A binder to this acyl carrier protein from a Gemmatimonadales bacterium faced a surface of mixed chemistry: exposed leucine and methionine side chains on a helix, interspersed with polar and acidic groups and bordered by a glycine-containing loop. The problem was to cover the nonpolar atoms without leaving polar ones short of hydrogen-bond partners. All structures and binding effects described here were computed and would need confirmation by experiment.

Target sequence: MGDESRISSRVRQLLAQVLDVPPDSIGPGFSADSTGGWTSLNHLMLVSQLESEFEVVFSNQEIGELTSFTAIIEALGRRLDAGT

Starting antibody Fv: VH: DVQLQESGPSLVKPSQTLSLTCSVTGDSVSSGNWSWIRKFPGNRLEYMGYVLLRGRTDYNPSLKSRISITRDTSKNQYYLDLNSVTTEDTATYYCANVKGQYWGQGTLVTVSA VL: DIVLTQSPATLSVTPGNSVSLSCRASQSVRNNLHWYQQKSHESPRLLIKAASTLESGIPSRFSGSGSGTDFTLSINSVETEDFGMYFCQQERSLPPTFGGGTKLEIK

This is the structural model for those sequences.
């Protein structure tokens, strides 16, 4: 109940919305390789939504690395800890 | 009830810039992801490019030096500019959301001297 | 770019019969393939997303199958409103590309 971070919860919701999947299907192994709905266009849409939701700007290199639930959470965690 | 509608000239001369507007109702242009697609004579469809949340764009490499997609959130519109057109750019132009769920009615643009 | 080849180019059918339309990709697109219908003087309409998922509001006589490089759109018991063009589209790789279309016409 209180263990999931606000970052994790918001990322799960964004992934579910953009990829049109149930939030409950998104766990630590969820990745672009494990789901067919993570198309190239959906990836760019997801990155844009993450930037808007968390008020960050990812570099082109970072965009290529945001390909799993855990990778996204880790990248956001680093940015929000450093920039807030 | 998301609705899209294209507007702009139906005739453009070679070497000019083709400029089209897509008016969006039922959703905010700033909260969605929007694209331009064209259909050539002979039924060939081509994805031209898109504008995403916060204004991020990406373009078909075949058009990249000639295309610009922009938006105006205050007018709830997004735009296509295609520079240096030739007769090969004659097509029906559609605006659509990126997921392909909502399309405008299409506007035929003829490029002719 | 990924090339999508649709066959046949034209398919003539009597209403009530069933048909299958083929789309073949030049390289694997996994299940990132979508099907659109376009009737005369209308805009494209999304029918099937992700190879087999029916879009909301689309009649259940439409179905999609396949993965990788070979895909099929099936229409069970064609109705008169089904005549028109059908396009497949991939978005596994950028830029998204469309097939050349299959025209479904009345026999």
């Amino acid at each position: 109940m209180g263990d999931e971070s606000r970052i994790s919860s918001r990322v799960r919701q964004l992934l579910a919305q953009v990829l049109d999947v149930p939030p409950d299907s998104i766990g630590p192994g969820f990745s672009a390789d494990s789901t067919g709905g993570w198309t190239s266009l959906n990836h760019l849409m997801l990155v844009s939504q993450l930037e808007s939701e968390f008020e960050v700007v990812f570099s082109n290199q970072e965009i290529g690395e945001l390909t799993s639930f855990t990778a996204i959470i880790e990248a956001l965690g680093r940015r929000l800890d450093a920039g807030t | 009830d998301v609705q899209l509608q294209e507007s702009g000239p139906s005739l453009v001369k070679p070497s000019q810039t083709l400029s089209l507007t897509c008016s969006v109702t039922g959703d905010s242009v700033s909260s969605g992801n929007w694209s331009w697609i064209r259909k050539f004579p002979g039924n060939r469809l081509e994805y031209m490019g898109y504008v995403l949340l916060r204004g991020r764009t990406d373009y078909n490499p075949s058009l990249k030096s000639r295309i610009s997609i922009t938006r105006d959130t205050s007018k709830n519109q997004y735009y296509l500019d295609l520079n240096s057109v030739t007769t090969e750019d004659t097509a029906t132009y559609y605006c659509a959301n990126v997921k392909g769920q909502y399309w405008g009615q299409g506007t035929l643009v003829t490029v002719s001297a | 770019d990924i090339v999508l080849t649709q066959s046949p180019a034209t398919l003539s059918v009597t209403p009530g019969n069933s048909v299958s339309l083929s789309c073949r990709a030049s390289q694997s697109v996994r299940n990132n393939l979508h099907w659109y219908q376009q009737k005369s003087h209308e805009s494209p309409r999304l029918l099937i997303k992700a190879a087999s998922t029916l879009e909301s509001g689309i009649p259940s006589r439409f179905s999609g199958s396949g993965s990788g490089t070979d895909f099929t759109l099936s229409i069970n018991s064609v109705e008169t409103e089904d005549f028109g063009m059908y396009f497949c589209q991939q978005e596994r790789s950028l830029p998204p590309t469309f097939g050349g279309g299959t025209k479904l016409e009345i026999k």

Residues of the antibody's heavy and light chains are marked HC and LC, and numbering is sequential along each chain. In the starting model, HC CDR-H2 lay along the target helix from L41 to S52, CDR-H3 reached target L41 and M45, and the light chain met target G36 and T39 through L41.

## Candidate 1: LC 92 and 94

Swapped into the starting design, R to G at LC position 92 and L to I at LC position 94 were predicted to impair binding. In CDR-L3, LC R92 had formed a backbone hydrogen bond with target S40, and LC L94 had rested against target S40 and L41. The candidate could not be placed reliably on the target, so its contacts were unknown. Glycine may have loosened the loop, or isoleucine may have fitted poorly, but the effects were not separated. Neither substitution was kept.

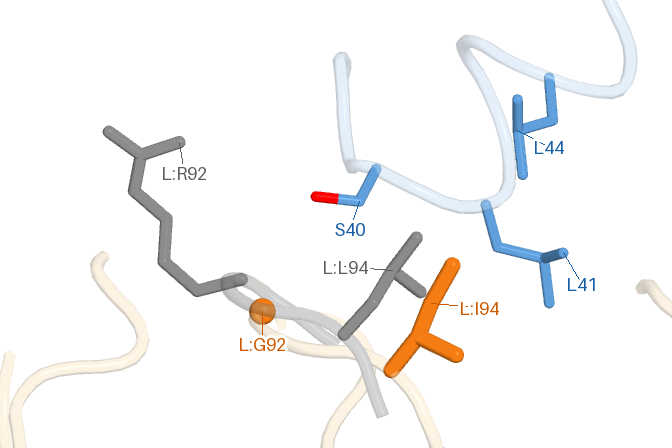
R to G at LC 92 and L to I at LC 94 are shown with target S40, L41 and L44, with old side chains gray, new ones orange and target residues blue. The close-ups each come from a single predicted structure, whose polar contacts are dashed; the discussion ignores those that don't recur across predictions.

## Candidate 2: HC 33 and 54

Our model estimated that N to H at HC position 33, together with R to S at HC position 54, boosted binding. In CDR-H1, HC N33 had touched only target M45, whereas histidine also reached target Q49 and hydrogen-bonded to it. In CDR-H2, HC R54 had lain against target E51 and S52 without a salt bridge, whereas serine sat against S48 and hydrogen-bonded to E51.

Nearby contacts shifted too. HC R56 gained a hydrogen bond to the target F58 backbone and HC D58 met target L44, while HC K99 lost its bond to the target V18 backbone. The new hydrogen bonds plausibly outweighed the losses, although this candidate could not divide the credit. Both substitutions were carried forward.

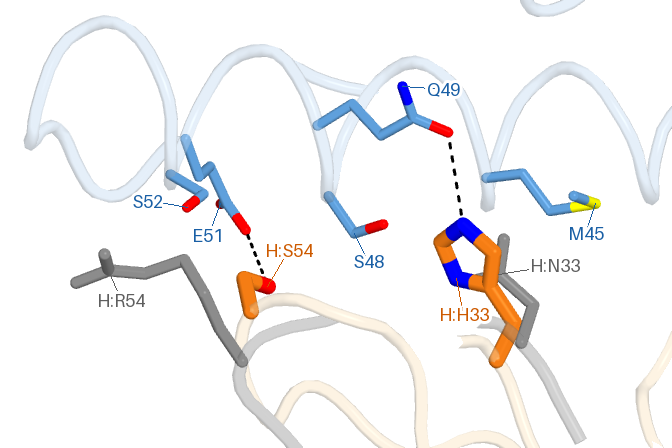
N to H at HC 33 and R to S at HC 54 are shown with target M45, S48, Q49, E51 and S52.

## Candidate 3: HC 53 and LC 92

With L to I at HC position 53 and R to M at LC position 92, the modelled interaction gained strength over the best design so far. HC L53 had contacted only target Q49, and isoleucine added S48. LC M92 gave up a hydrogen bond that arginine had been making to the target G36 backbone, but lay against T39 and kept the backbone bonds with S40. LC R30 gained bonds to the target T35 and G36 backbone, while LC E91 lost one to T39. Closer nonpolar contact at either position may have helped. Both substitutions were retained.

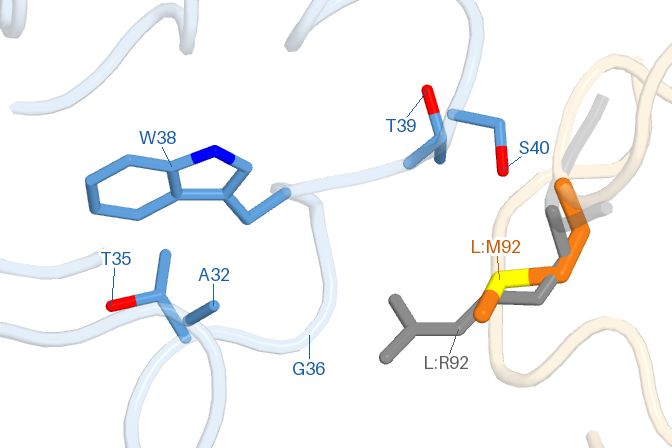
R to M at LC 92 is shown with target T35, G36, W38, T39 and S40.

## Candidate 4: HC 52 and 58

The predicted effect of L to M at HC position 52 and D to F at HC position 58 was to reduce binding relative to the best design so far. Methionine kept the leucine's contacts with target L44 and S48 and added M45, and phenylalanine touched target L44 as aspartate had. These CDR-H2 contacts did not explain the decline, and the pair was discarded.

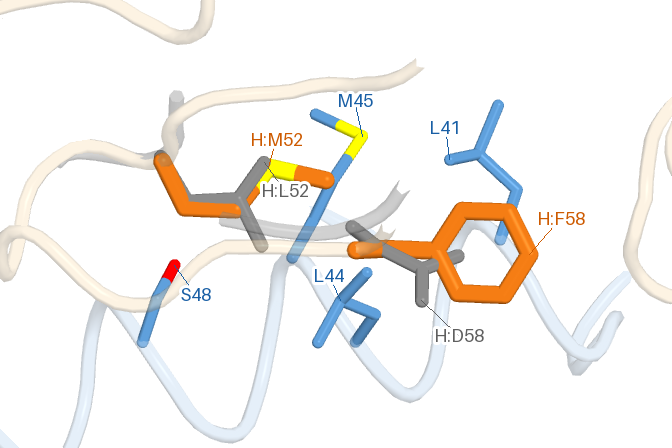
L to M at HC 52 and D to F at HC 58 are shown with target L41, L44, M45 and S48.

## Candidate 5: HC 50

Introduced into the best design so far, Y to F at HC position 50 boosted predicted binding. The tyrosine, at the base of CDR-H2, had been contacting only target L41. Phenylalanine covered both L41 and L44, and HC L52 regained contact with target M45. Burying a hydroxyl group without a hydrogen-bond partner is costly, so its removal probably let the ring settle more favorably against the two leucines. The substitution was carried forward.

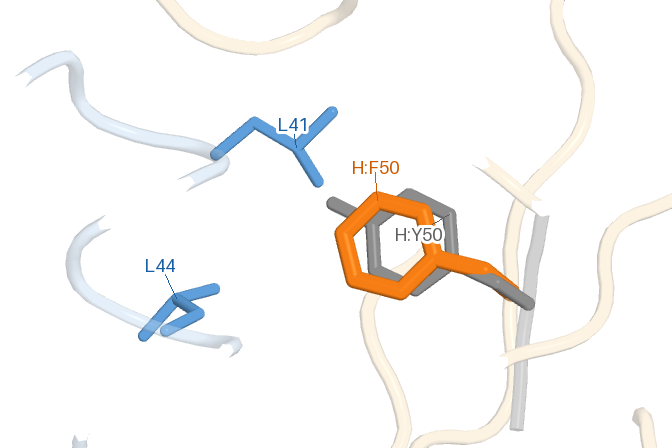
Y to F at HC 50 is shown with target L41 and L44.

## Candidate 6: HC 50

F to W at HC position 50 was estimated to diminish binding. Tryptophan kept the contact with target L41 but lost L44, and HC L52 no longer reached target M45. A salt bridge between LC K49 and target D20 appeared but evidently did not compensate. The larger ring probably fitted the space beside the leucines less well, and HC F50 stayed.

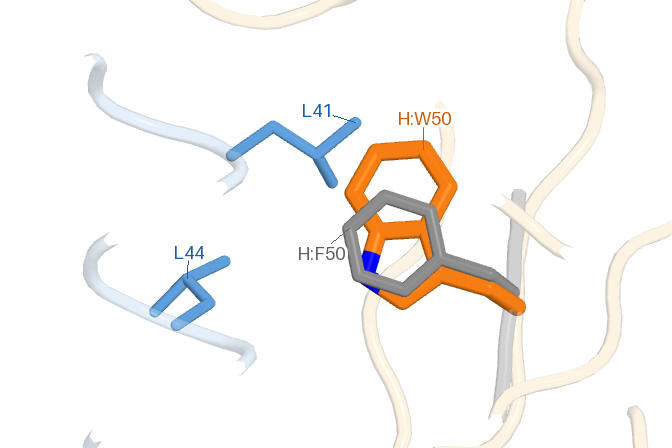
F to W at HC 50 is shown with target L41 and L44.

## Candidate 7: HC 101 and LC 93

Carrying Q to N at HC position 101 and S to G at LC position 93, this candidate lost computed binding strength against the best design so far. HC 101, in CDR-H3, had no persistent target contact as either residue, and LC 93, in CDR-L3, only grazed target S40 before and after. The contacts offered no explanation, and neither substitution was adopted.

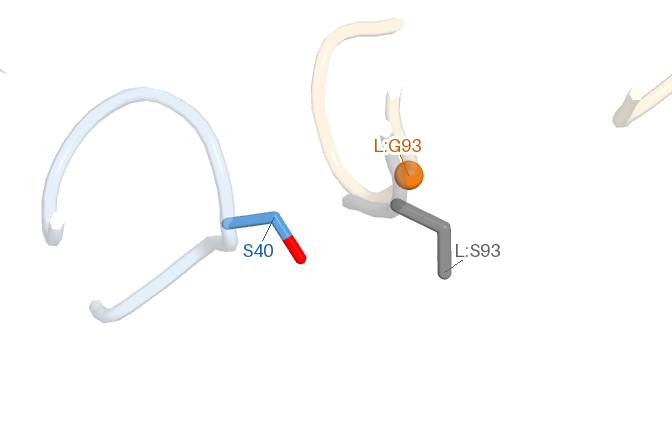
S to G at LC 93 is shown with target S40.

## Candidate 8: LC 55 and 93

Relative to the best design so far, E to V at LC position 55 with S to G at LC position 93 did essentially nothing to predicted binding. Neither glutamate nor valine at this CDR-L2 position engaged the target consistently, and LC G93 again only brushed target S40. The pair was not kept.

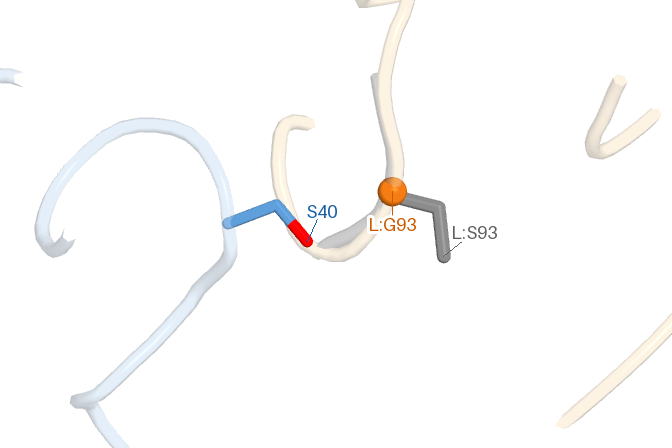
S to G at LC 93 is shown beside target S40.

## Candidate 9: LC 93

Placed alone in the best design so far, S to G at LC position 93 did not appreciably alter predicted binding. Contact with target S40 remained marginal, so the serine side chain apparently contributed little. This suggested that the decline in candidate 7 came from HC N101 or from the combination, perhaps through an indirect effect on CDR-H3. LC S93 was left in place.

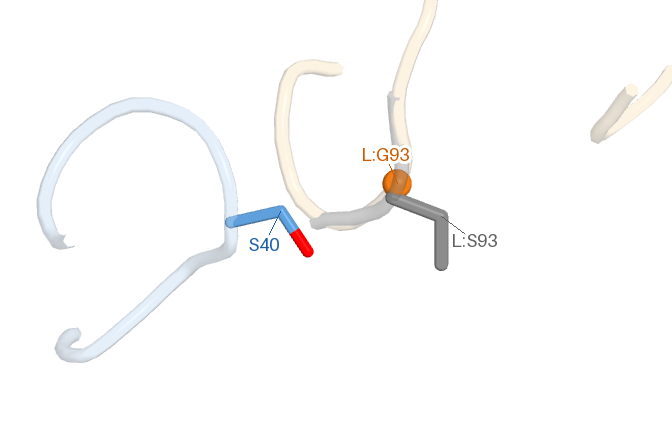
The single substitution S to G at LC 93 is shown with target S40.

## Candidate 10: HC 58

Our model estimated that D to W at HC position 58 left binding about the same. Aspartate had touched target L44, whereas tryptophan made no lasting contact with the target. The original contact therefore seemed dispensable, and a large hydrophobic side chain offered nothing in its place. It was not adopted.

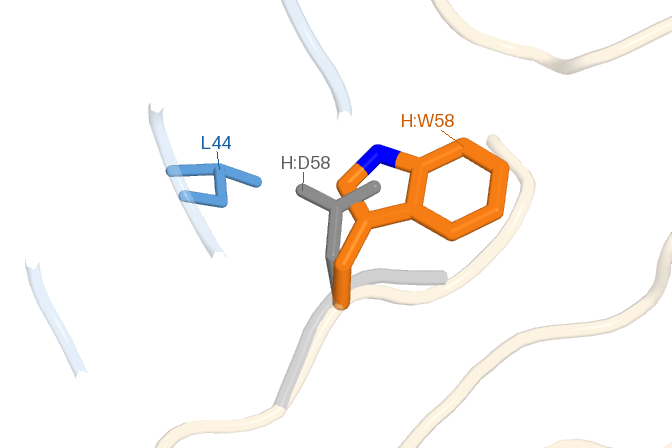
D to W at HC 58 is shown with target L44.

## Candidate 11: HC 53 and 56

With I to D at HC position 53 and R to Q at HC position 56, the modelled interaction lost a great deal of strength against the best design so far. HC I53 had covered target S48, Q49 and S52, while HC R56 had formed a salt bridge with target E51 and a hydrogen bond to the F58 backbone. No dependable binding orientation emerged for the candidate. Removing a positive charge and adding a negative one near E51 was probably unfavorable, as was losing the isoleucine's nonpolar surface, but the individual costs were unresolved. Both substitutions were dropped.

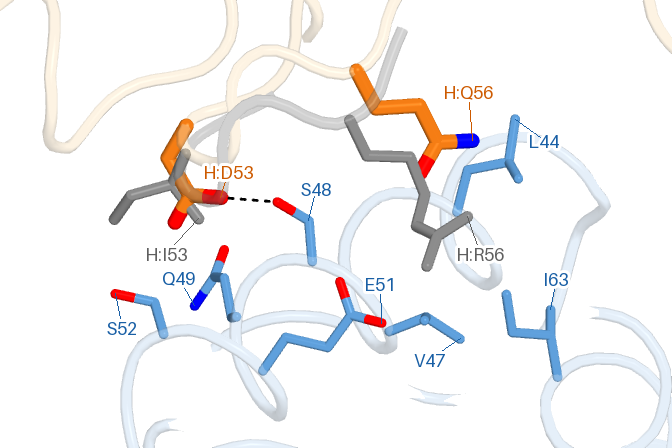
I to D at HC 53 and R to Q at HC 56 are shown with target S48, Q49, E51 and S52.

## Candidate 12: HC 58

D to E at HC position 58 had essentially no effect on computed binding relative to the best design so far. Glutamate preserved both the charge and the contact with target L44. Taken with the tryptophan result, this pointed to a tolerant position, and HC D58 remained.

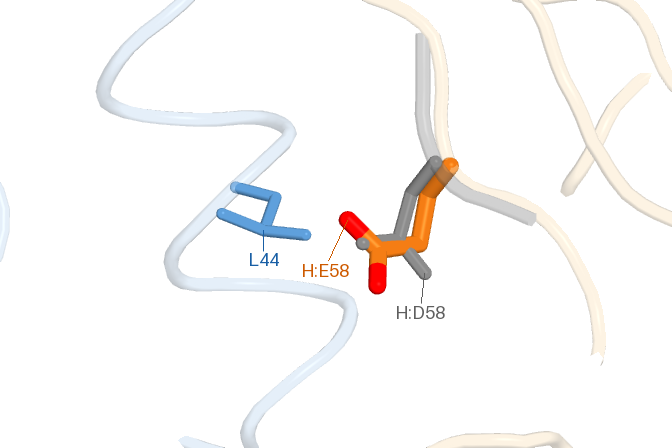
D to E at HC 58 is shown with target L44.

## Candidate 13: HC 54

Swapped into the best design so far, S to R at HC position 54 was predicted to impair binding severely. The restored arginine lay against target E51 and S52, again without a salt bridge, and the serine's S48 contact and E51 hydrogen bond disappeared. HC D58 and LC L94 both lost touch with target L44, although the salt bridge from LC K49 to target D20 returned.

The long side chain probably kept the antibody from seating closely on the helix. This isolated reversal also suggested that serine had contributed to the gain in candidate 2. HC S54 was retained.

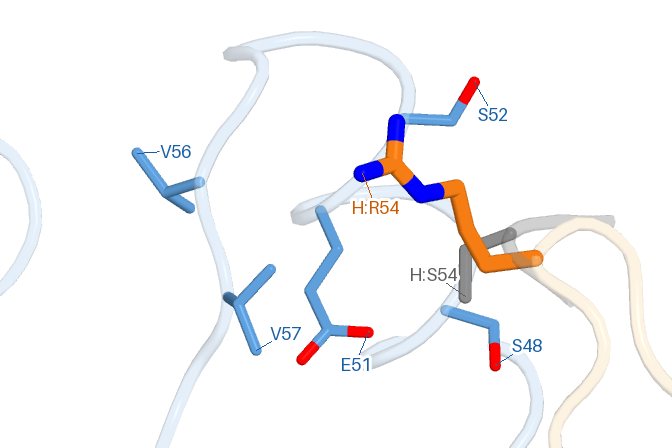
S to R at HC 54 is shown with target S48, E51 and S52.

## Candidate 14: HC 56

R to S at HC position 56 was estimated to diminish binding. Serine scarcely reached target E51, so the salt bridge and the hydrogen bond to the target F58 backbone were lost. HC S54 also lost its bond to E51, and HC L52 its contact with target M45. Arginine's length and charge thus appeared to serve both its own contacts and the placement of CDR-H2, and it stayed.

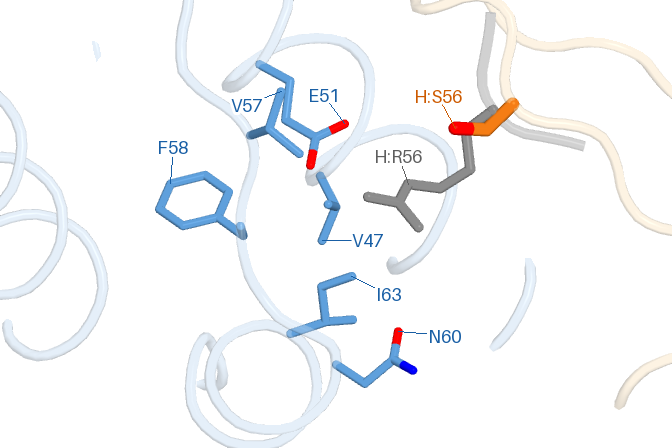
R to S at HC 56 is shown with target V47, E51, V57 and F58.

## Candidate 15: HC 53 and 98

The candidate bearing I to F at HC position 53 and V to I at HC position 98 lost predicted binding strength against the best design so far. Phenylalanine contacted the same target residues as isoleucine, namely S48, Q49 and S52. In CDR-H3, HC I98 pressed against target L41 and M45, which valine had only skimmed. Crowding was possible, but the contacts did not account for the loss. Neither substitution was kept.

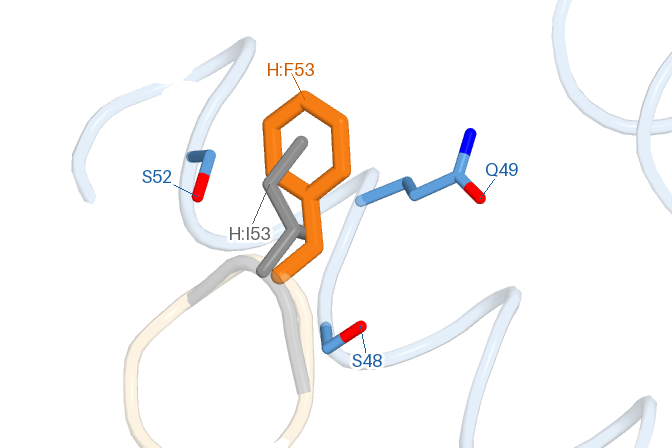
I to F at HC 53 is shown with target S48, Q49 and S52.

## Candidate 16: HC 52 and 99

Together, L to F at HC position 52 and K to R at HC position 99 did essentially nothing to modelled binding relative to the best design so far. Phenylalanine added target L41 to the leucine's contacts with L44, M45 and S48, but HC F50 lost L44. In CDR-H3, arginine kept the lysine's hydrogen bond to target N42 and its contact with M45, and added a bond to the V18 backbone. Gains and losses may have cancelled, and the pair was not adopted.

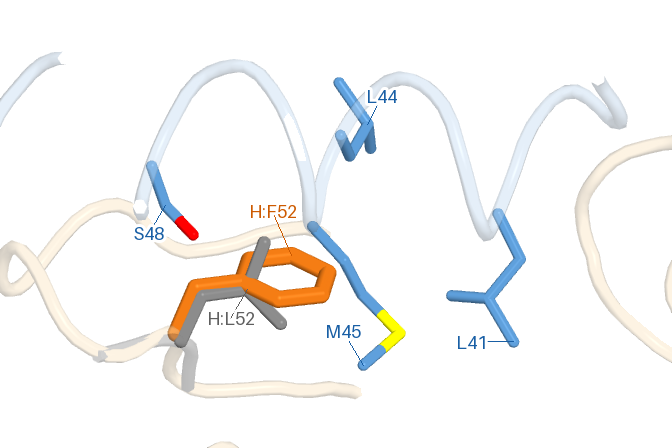
L to F at HC 52 is shown with target L41, L44, M45 and S48.

## Candidate 17: HC 50 and 99

Introduced into the best design so far, F to H at HC position 50 and K to N at HC position 99 greatly impaired predicted binding. Histidine made only glancing contact with target L41 and L44, which phenylalanine had covered. Asparagine lost the lysine's hydrogen bond to target N42 and hardly reached M45. A more polar ring and a shorter side chain probably both left the hydrophobic patch poorly covered, though neither was tested alone. Both were discarded.

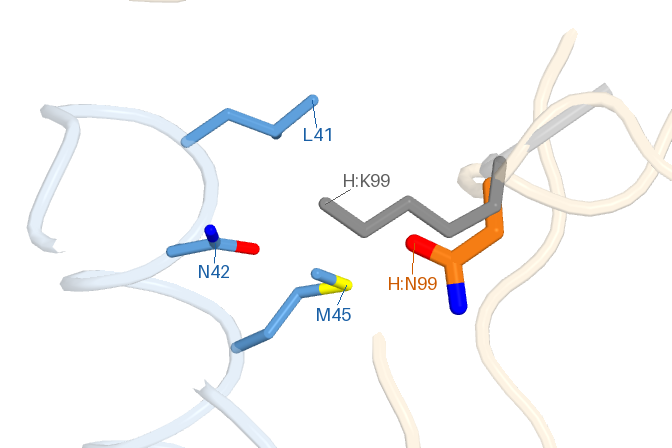
K to N at HC 99 is shown with target L41, N42 and M45.

## Final design and the target's preferences

The best design overall was candidate 5, which had a confidently modelled interface and was predicted to bind far better than the starting antibody. It carried N to H at HC 33, Y to F at HC 50, L to I at HC 53, R to S at HC 54 and R to M at LC 92.

Final sequence: VH: DVQLQESGPSLVKPSQTLSLTCSVTGDSVSSGHWSWIRKFPGNRLEYMGFVLISGRTDYNPSLKSRISITRDTSKNQYYLDLNSVTTEDTATYYCANVKGQYWGQGTLVTVSA VL: DIVLTQSPATLSVTPGNSVSLSCRASQSVRNNLHWYQQKSHESPRLLIKAASTLESGIPSRFSGSGSGTDFTLSINSVETEDFGMYFCQQEMSLPPTFGGGTKLEIK

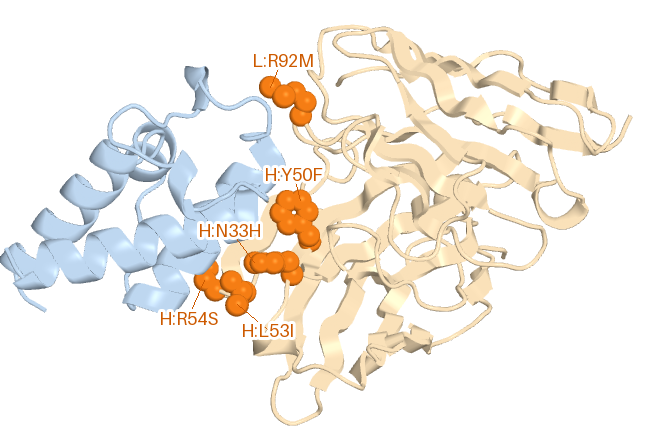
The whole final complex is shown with the target pale blue, the binder pale orange and side chains that differ from the start as orange spheres.

The predictions favored well-fitted nonpolar cover for target L41, L44 and M45. Phenylalanine suited HC 50 better than tyrosine or tryptophan, with HC L52 and LC L94 alongside it. At the edge of this patch, a long basic side chain at HC 99, lysine or arginine, could lie against target M45 while hydrogen-bonding to N42.

Around target E51, the predictions favored a small serine at HC 54 and a salt-bridging arginine at HC 56. HC H33 and HC I53 by target Q49, and LC M92 by target T39 and S40, were also favored, though only as members of paired substitutions. LC R30, N32 and E91 held the target loop through backbone hydrogen bonds, while HC 58 and LC 93 tolerated the single substitutions tried.

The predictions argued against arginine at HC 54, a short neutral residue at HC 56, and the combinations that put an acid at HC 53, histidine at HC 50 with asparagine at HC 99, or glycine at LC 92 with isoleucine at LC 94. Extra hydrophobic bulk brought no predicted gain by itself, and this target appeared to reward fit more than size.